# An antibody Fv against autophagy-related protein 8

The target is autophagy-related protein 8: MRSQFKDDFSFEKRKTESQRIREKYPDRIPVICEKVDKSDIAAIDKKKYLVPSDLTVGQFVYVIRKRIKLSPEKAIFIFIDEILPPTAALMSTIYEEHKSEDGFLYITYSGENTFGTVFPF

The starting design is an antibody Fv: VH: EVQLVQSGAEVKKPGASVKVSCKASGYTFTSYYMHWVRQAPGQGLEWIGYINPRSGSTTYRRKFQGRVTMTADTSTSTVYMELSSLRSEDTAVYYCARSIGYYAPLILAYWGQGTLVTVSS VL: DVQVTQSPSSLSASVGDRVTITCRSSQSDEYQTKLNFVSWYLHKPGKAPQLLIYETSNRASGVPDRFSGSGSGTDFTLTISSLQPEDFATYYCQQMEISSTTFGQGTKVEIK

This is the structural model for those sequences.
């Protein structure tokens, strides 16, 4: 999945930033959250998040819904490595399993299960 | 019925520590975050931090980092807040407060009765 | 670090008056995760604070319908449509980030 954050900043800059943040806040998870390009859901205005290690995926989804003011009746889907993570999973567990080589956890969101719509490539 | 019952008033000298307790009943103790908020005389409400009683994980406001410790005892359904190196400006009523729900851990729906901590020489 | 400012800091009003209190928060910083809603609390001396409004406009259980909330972005409003004797108190707005929260300095509503 393409990331605007990775397009905007070199690997070295991203790695240096994540290392600095992890050293300063060892109990926080550095997350990049971005909209899937083709989804018509509202785009989030801030991409970078420091997330407590004991926050669950479901709690993080609540933060994203409120940040973009998503109506209660509208669905949102969160993807990590193009997989829908369990809502009860801890963000720290997800981070250890799925963090990028640059030290950030990359999350995408969509108003639909869009990885089925980019089919078949 | 949700109830939060706090320990009694404390009088301390500068440089001492205080440990305030908050005993919870009427709900599943480990399912909700517990917060501490204080109000100094003539001042507004000031958030100190929270504990997740399930994991023991804590988050503190920066100004209290290094002086505050929150713990939870699941066997007694009790949360404790210890504030060390007390100063006169730490004189306040200290409240514990429980979150409204799992998905909204920072909305404080239930409050203890408050504990007056007085720091004087 | 979100800064939260309430206006006015105090006001005097009579029973039956319409009261409006505003809450303004600072814009986000680089890792700011400010949520686009506030909660409102009522606090009387000698009593615990009480949640009035959460998520900008939702009344908490048992809160009368004379209390309403509105707003978005950085600007939020609590309105009391017809002030009652029990409503003389200090009101706090609460802005939230992902893992921390900040109360406004408070607005004291006093009897005229």
């Amino acid at each position: 999945m393409r990331s605007q954050f990775k397009d905007d900043f070199s690997f070295e800059k991203r790695k240096t930033e994540s290392q600095r943040i992890r050293e300063k806040y060892p109990d926080r998870i550095p997350v990049i959250c971005e909209k899937v390009d083709k989804s018509d859901i509202a785009a989030i205005d801030k991409k970078k998040y420091l997330v407590p290690s004991d926050l669950t995926v479901g709690q993080f989804v609540y933060v994203i819904r409120k940040r973009i003011k998503l109506s209660p009746e509208k669905a949102i889907f969160i993807f990590i490595d193009e997989i829908l993570p369990p809502t009860a999973a801890l963000m720290s567990t997800i981070y250890e399993e799925h963090k990028s080589e640059d030290g950030f956890l990359y999350i995408t969101y969509s108003g639909e299960n869009t990885f089925g719509t980019v089919f078949p490539f | 019925e949700v109830q939060l019952v706090q320990s009694g008033a404390e009088v301390k000298k500068p440089g001492a520590s205080v440990k305030v307790s908050c005993k919870a009943s009427g709900y599943t103790f480990t399912s909700y975050y517990m917060h501490w908020v204080r109000q100094a005389p003539g001042q507004g409400l000031e958030w100190i931090g929270y504990i997740n009683p399930r994991s023991g994980s804590t988050t503190y406001r920066r100004k209290f980092q290094g002086r505050v410790t929150m713990t939870a005892d699941t066997s007694t359904s009790t949360v404790y807040m210890e504030l060390s190196s007390l100063r006169s400006e730490d004189t306040a009523v200290y409240y514990c407060a429980r979150s409204i729900g799992y998905y909204a851990p920072l909305i404080l729906a239930y409050w203890g009765q408050g504990t007056l901590v007085t720091v004087s020489s | 670090d979100v800064q939260v400012t309430q206006s006015p800091s105090s006001l005097s009003a009579s029973v039956g008056d319409r009261v409006t209190i505003t809450c303004r928060s600072s814009q986000s910083d680089e890792y700011q995760t400010k949520l686009n809603f506030v909660s409102w609390y009522l606090h009387k001396p000698g009593k615990a604070p009480q949640l009035l409004i959460y998520e900008t406009s939702n009344r908490a259980s048992g809160v009368p319908d004379r209390f309403s909330g509105s707003g978005s972005g950085t600007d939020f409003t609590l309105t009391i449509s017809s002030l009652q004797p029990e409503d003389f108190a200090t009101y706090y707005c609460q802005q939230m980030e992902i893992s921390s929260t900040t109360f406004g300095q408070g607005t004291k509503v006093e009897i005229k």

Binder residues carry HC or LC for heavy or light chain, and unprefixed residues belong to the target. Numbering is sequential along each chain and follows no antibody scheme. All structures and binding outcomes are computed predictions, not measurements.

CDR-L1 supplies much of the starting interface. LC Tyr31 lies among Ile21, Lys48, Tyr49 and Leu50 and hydrogen-bonds to Glu17, while LC Glu30 pairs with Lys48. The loop continues to the helix bearing Tyr62 and Lys66, both of which also meet LC Glu55. CDR-H3 rests against Thr56, Gln59 and Tyr62, and CDR-H2 hydrogen-bonds to Asp54.

Each mutant is built on and compared with the incumbent, the best design so far.

## 1. HC Ala104 and LC Tyr31

Scoring HC alanine 104 to lysine together with LC tyrosine 31 to phenylalanine suggests poorer binding. The mutant yields no reliable pose. Phenylalanine cannot keep the hydrogen bond to Glu17, and lysine may crowd Tyr62, but their effects cannot be separated.

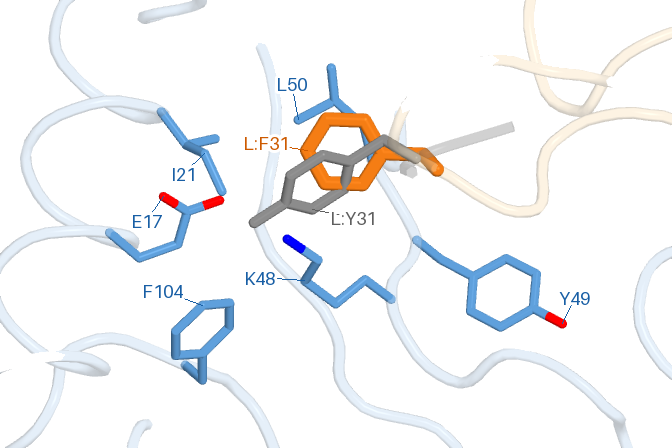
LC tyrosine 31 (gray) to phenylalanine (orange), with target residues including Glu17, Ile21 and Leu50 in blue. Only one of the repeated predictions is pictured each time, with dashes for its possible hydrogen bonds; a bond that most other predictions lack is treated as absent in the text.

## 2. LC Tyr31

With LC tyrosine 31 to tryptophan, predicted affinity rises. The indole keeps a hydrogen bond to Glu17 and the packing against Ile21, Lys48, Tyr49 and Leu50, and also reaches Pro30 and Phe104. The larger ring probably fills this mostly hydrophobic pocket more completely. This mutant becomes the incumbent.

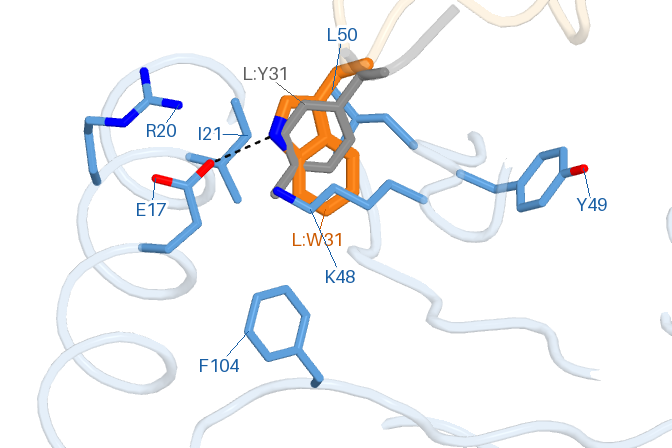
LC tyrosine 31 to tryptophan, among Glu17, Ile21, Leu50 and Phe104.

## 3. LC Glu30

The LC glutamate 30 to tryptophan mutant looks like a large step backward in the predictions. Its placement is too uncertain to read contacts from, but a neutral ring cannot supply glutamate's salt bridge to Lys48, a plausible cause.

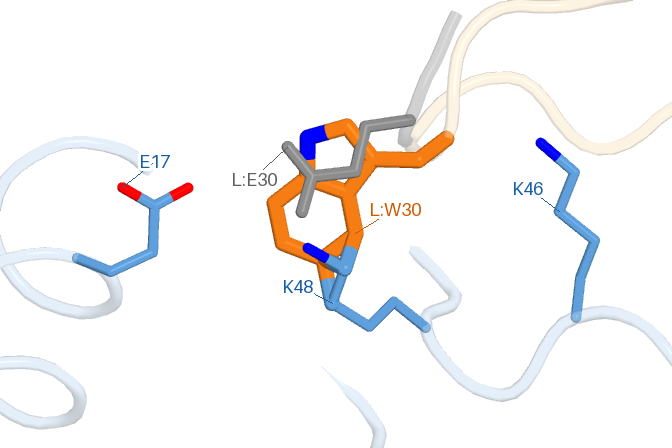
LC glutamate 30 to tryptophan, beside Glu17, Lys46 and Lys48.

## 4. LC Phe37

Modeling LC phenylalanine 37 to valine suggests much better binding. Valine gives up contact with Tyr62 but stays against Lys66, which now also meets LC Leu35 and forms a backbone-to-backbone hydrogen bond with LC Asn36. The smaller side chain seems to let the loop settle against the helix. The replacement is carried forward.

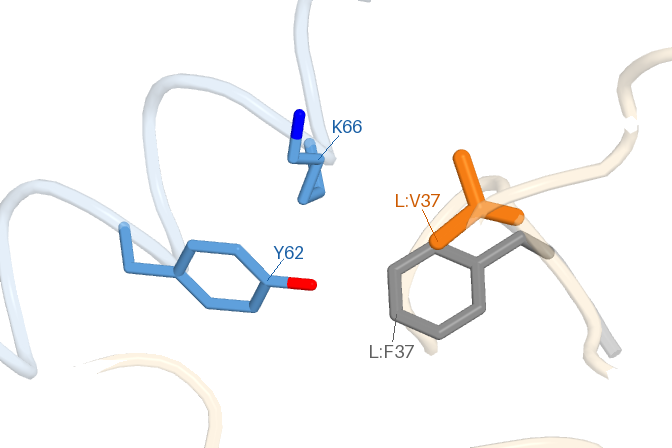
LC phenylalanine 37 to valine, with Tyr62 and Lys66.

## 5. LC Glu30

With LC glutamate 30 to aspartate, computed affinity stays about where it was. Both acids form a salt bridge with Lys48, make a backbone hydrogen bond to Lys46 and sit near the like charge of Glu17. Charge appears to matter more than length here. The incumbent keeps glutamate.

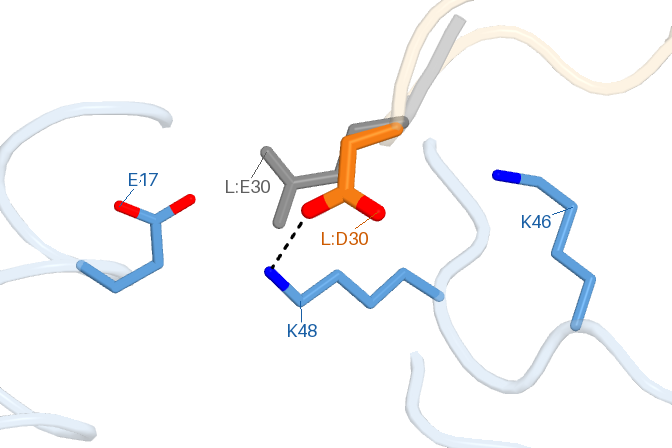
LC glutamate 30 to aspartate, near Glu17, Lys46 and Lys48.

## 6. HC Ile107

The HC isoleucine 107 to phenylalanine mutant is predicted to be a major setback. The ring packs against Tyr62, which isoleucine only grazes, but LC Glu55 loses its own packing there and HC Ser55 loses its hydrogen bond to Asp54. The added bulk may displace better contacts.

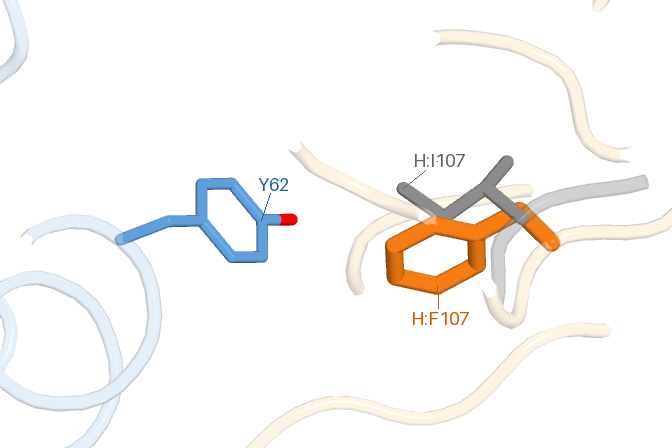
HC isoleucine 107 to phenylalanine, beside Tyr62.

## 7. HC Ser55

Scoring HC serine 55 to leucine suggests essentially unchanged binding in the model. A hydrogen bond to Asp54 gives way to packing against the same residue, so that bond alone seems dispensable. Serine stays.

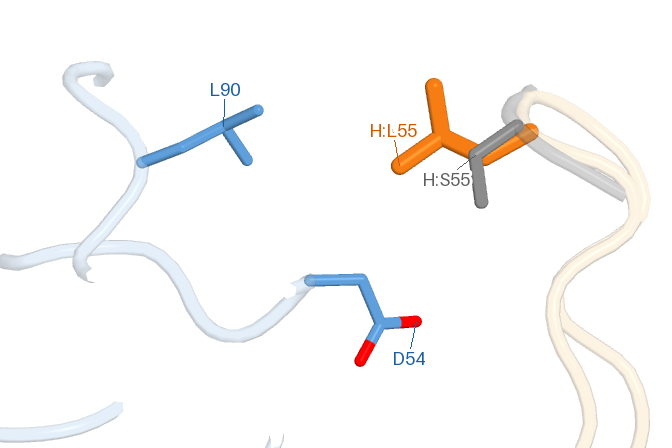
HC serine 55 to leucine, with Asp54 and Leu90.

## 8. LC Gln32 and LC Asn36

With LC glutamine 32 to tryptophan and LC asparagine 36 to glutamine, predicted affinity falls sharply. Tryptophan lies against Lys46, Tyr49 and Arg67, and the backbone bond at that position moves from Lys46 to Lys48. LC Gln36, however, lacks asparagine's hydrogen bonds to the backbone of Lys66 and Arg67, and LC Thr33 leaves Tyr49. The losses may outweigh the gains, though neither replacement is isolated.

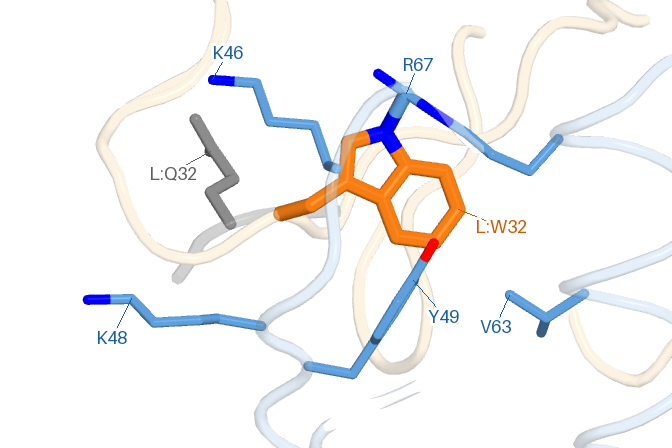
LC glutamine 32 to tryptophan, among Lys46, Lys48, Tyr49 and Arg67.

## 9. LC Val37

The LC valine 37 to glutamate mutant looks far worse in the calculation. Glutamate gains a salt bridge to Lys66, yet the backbone bonds from LC Asn36 to Lys66 and LC Gln32 to Lys46 disappear. The new charge pair apparently cannot repay the disturbance to the loop.

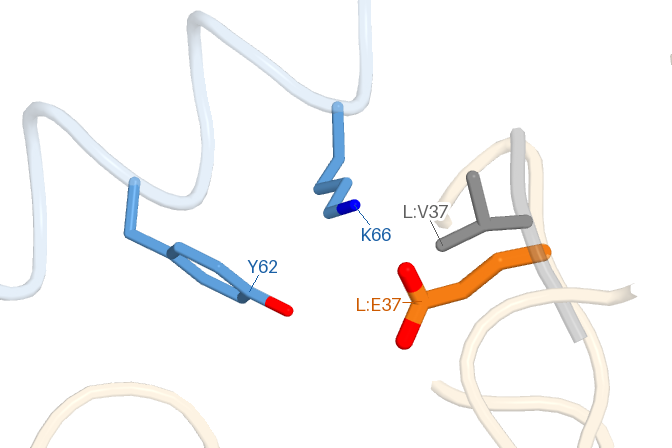
LC valine 37 to glutamate, near Tyr62 and Lys66.

## 10. HC Ser57 and HC Ala104

Modeling HC serine 57 to arginine with HC alanine 104 to glycine suggests poorer binding. Arginine touches Asp54 as serine does, without forming a salt bridge, and the HC Ser55 hydrogen bond is lost. Glycine removes the methyl group resting on Tyr62. Either replacement could be responsible.

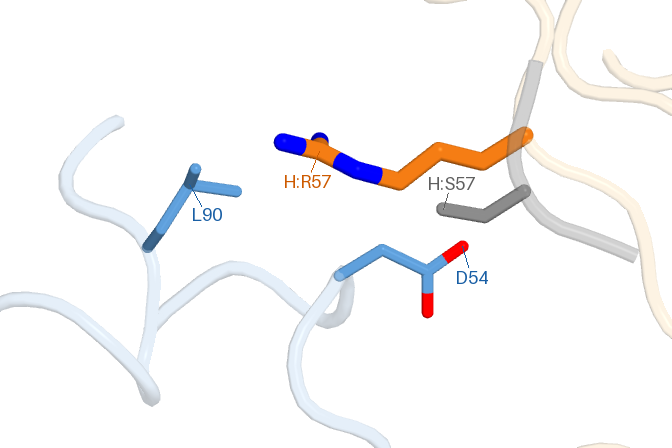
HC serine 57 to arginine, with Asp54 and Leu90.

## 11. LC Val37

With LC valine 37 to tyrosine, expected affinity falls. Tyrosine still meets Lys66, but HC Ala104 leaves Tyr62, and hydrogen bonds to Asp54 and Lys46 are lost. Like phenylalanine, it is probably too bulky for this position.

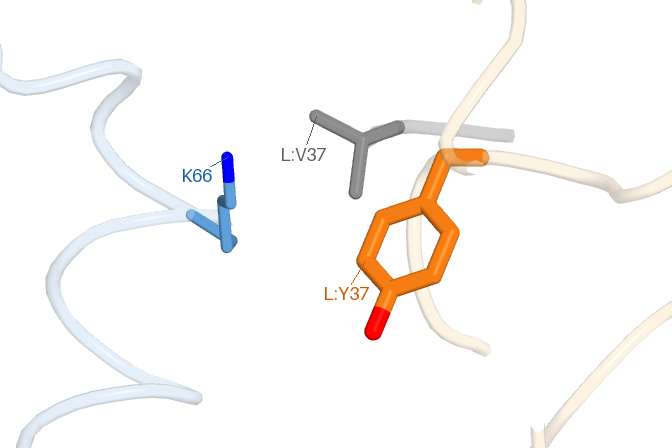
LC valine 37 to tyrosine, beside Lys66.

## 12. LC Asp29

The LC aspartate 29 to tryptophan mutant is a large predicted step backward. Aspartate only brushes Lys46, and tryptophan finds no lasting contact. Its neighbors shift: LC Glu30 loses its backbone bond to Lys46 and its packing against Lys48, while LC Gln32 changes partners. The damage is likely indirect, through loop shape.

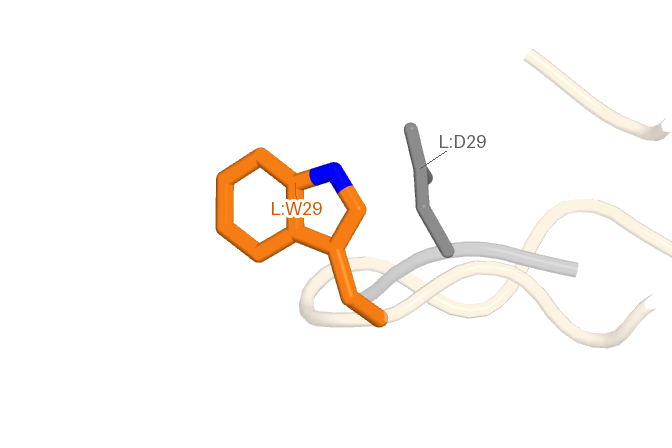
LC aspartate 29 to tryptophan, with no target residue near enough to show.

## 13. LC Leu35

Scoring LC leucine 35 to aspartate predicts weaker binding. Leucine lies against Lys66, whereas aspartate scarcely reaches it despite the complementary charge. Both CDR-H2 hydrogen bonds to Asp54 also vanish. Nonpolar contact with the lysine seems more useful here than a short acid.

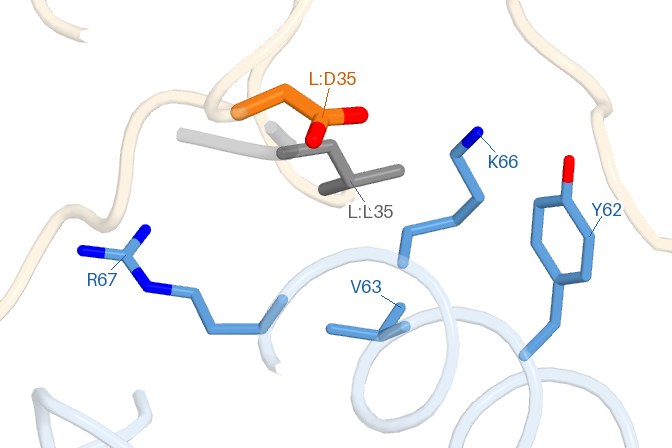
LC leucine 35 to aspartate, with Tyr62, Val63, Lys66 and Arg67.

## 14. LC Trp31 and LC Lys34

With LC tryptophan 31 to tyrosine and LC lysine 34 to alanine, modeled affinity falls. Tyrosine gives up Pro30 and Phe104, while alanine preserves the backbone bond to Arg67. Two other backbone bonds from the loop are lost. Mutant 2 points to the smaller ring as a cause, though alanine may contribute.

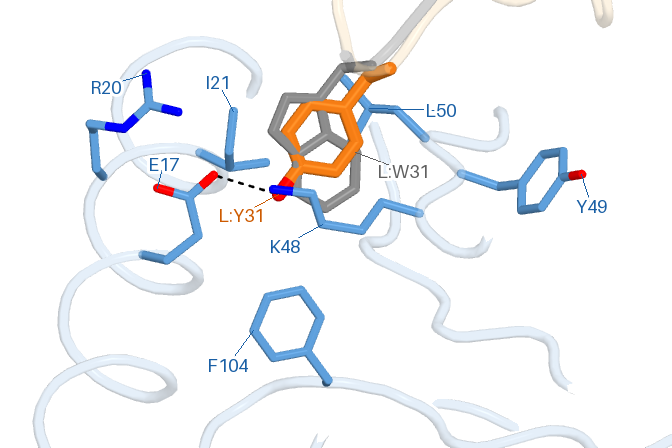
LC tryptophan 31 to tyrosine, among Glu17, Ile21, Leu50 and Phe104.

## 15. HC Tyr50 and HC Pro105

The mutant combining HC tyrosine 50 to phenylalanine and HC proline 105 to serine looks like a wash in the predictions. Their glancing contacts, with Pro52 and Gln59 respectively, disappear, and LC Ser72 picks up Lys69. Both positions appear peripheral, and neither replacement is kept.

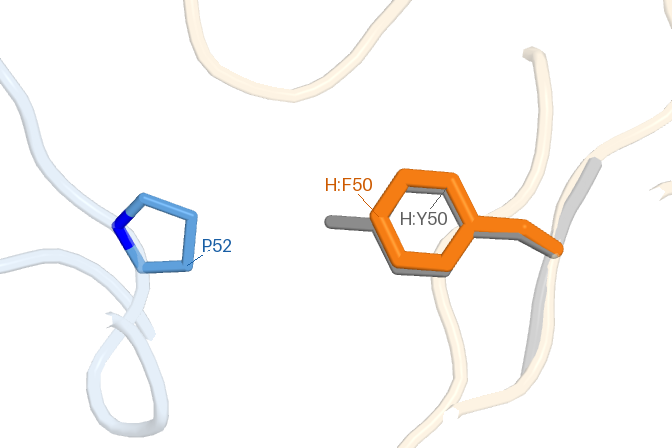
HC tyrosine 50 to phenylalanine, near Pro52.

## 16. LC Ser28 and LC Thr33

Modeling LC serine 28 to glutamate with LC threonine 33 to proline suggests better binding. Where serine has no stable contact, glutamate meets Lys46 and forms a salt bridge with Arg67. Proline retains threonine's packing against Tyr49 and Arg67 and adds Lys46. LC Trp31 gains a backbone-to-backbone bond with Leu50, although hydrogen bonds from LC Gln32 to Lys46 and LC Asn36 to Arg67 are lost. Charge pairing, a stiffer loop or both may account for the gain. Both replacements are kept.

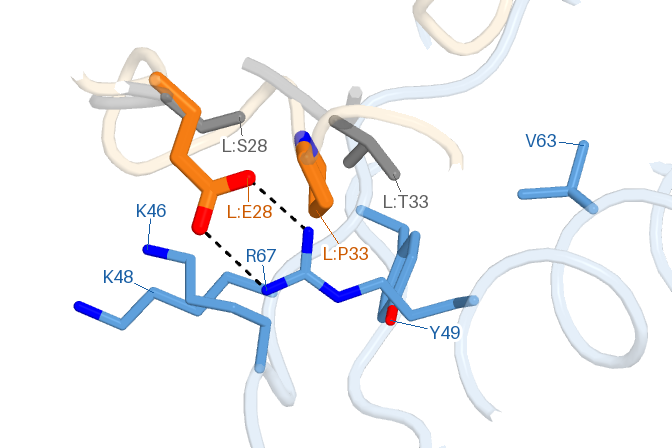
LC threonine 33 to proline and LC serine 28 to glutamate, with Lys46, Tyr49 and Arg67.

## The final design and what the target favors

The best design overall is: VH: EVQLVQSGAEVKKPGASVKVSCKASGYTFTSYYMHWVRQAPGQGLEWIGYINPRSGSTTYRRKFQGRVTMTADTSTSTVYMELSSLRSEDTAVYYCARSIGYYAPLILAYWGQGTLVTVSS VL: DVQVTQSPSSLSASVGDRVTITCRSSQEDEWQPKLNVVSWYLHKPGKAPQLLIYETSNRASGVPDRFSGSGSGTDFTLTISSLQPEDFATYYCQQMEISSTTFGQGTKVEIK

It carries LC Glu28, LC Trp31, LC Pro33 and LC Val37, all in CDR-L1. Its interface is confidently modeled, and it is predicted to bind far better than the start.

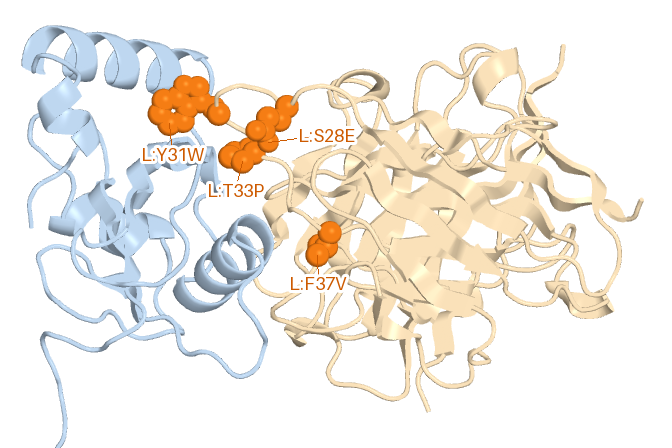
The final complex, with the target pale blue, the binder pale orange and side chains that differ from the start as orange spheres.

The predictions favor a large aromatic hydrogen-bond donor at LC 31, reaching both Glu17 and Phe104, and an acid of either length at LC 30 for Lys48. Against Lys66 they favor aliphatic side chains: leucine at LC 35 and compact valine at LC 37. Glutamate at LC 28 and proline at LC 33 are favored as a pair. LC Asn36, LC Glu55 and HC residues 102 to 104 supply further contacts along the target's helix, while HC 55 tolerates leucine.

The predictions disfavor aromatic bulk at LC 29, LC 30, LC 37 and HC 107, and acids at LC 35 and LC 37, even beside a lysine. An added contact seems to help only when the surrounding loops remain well seated.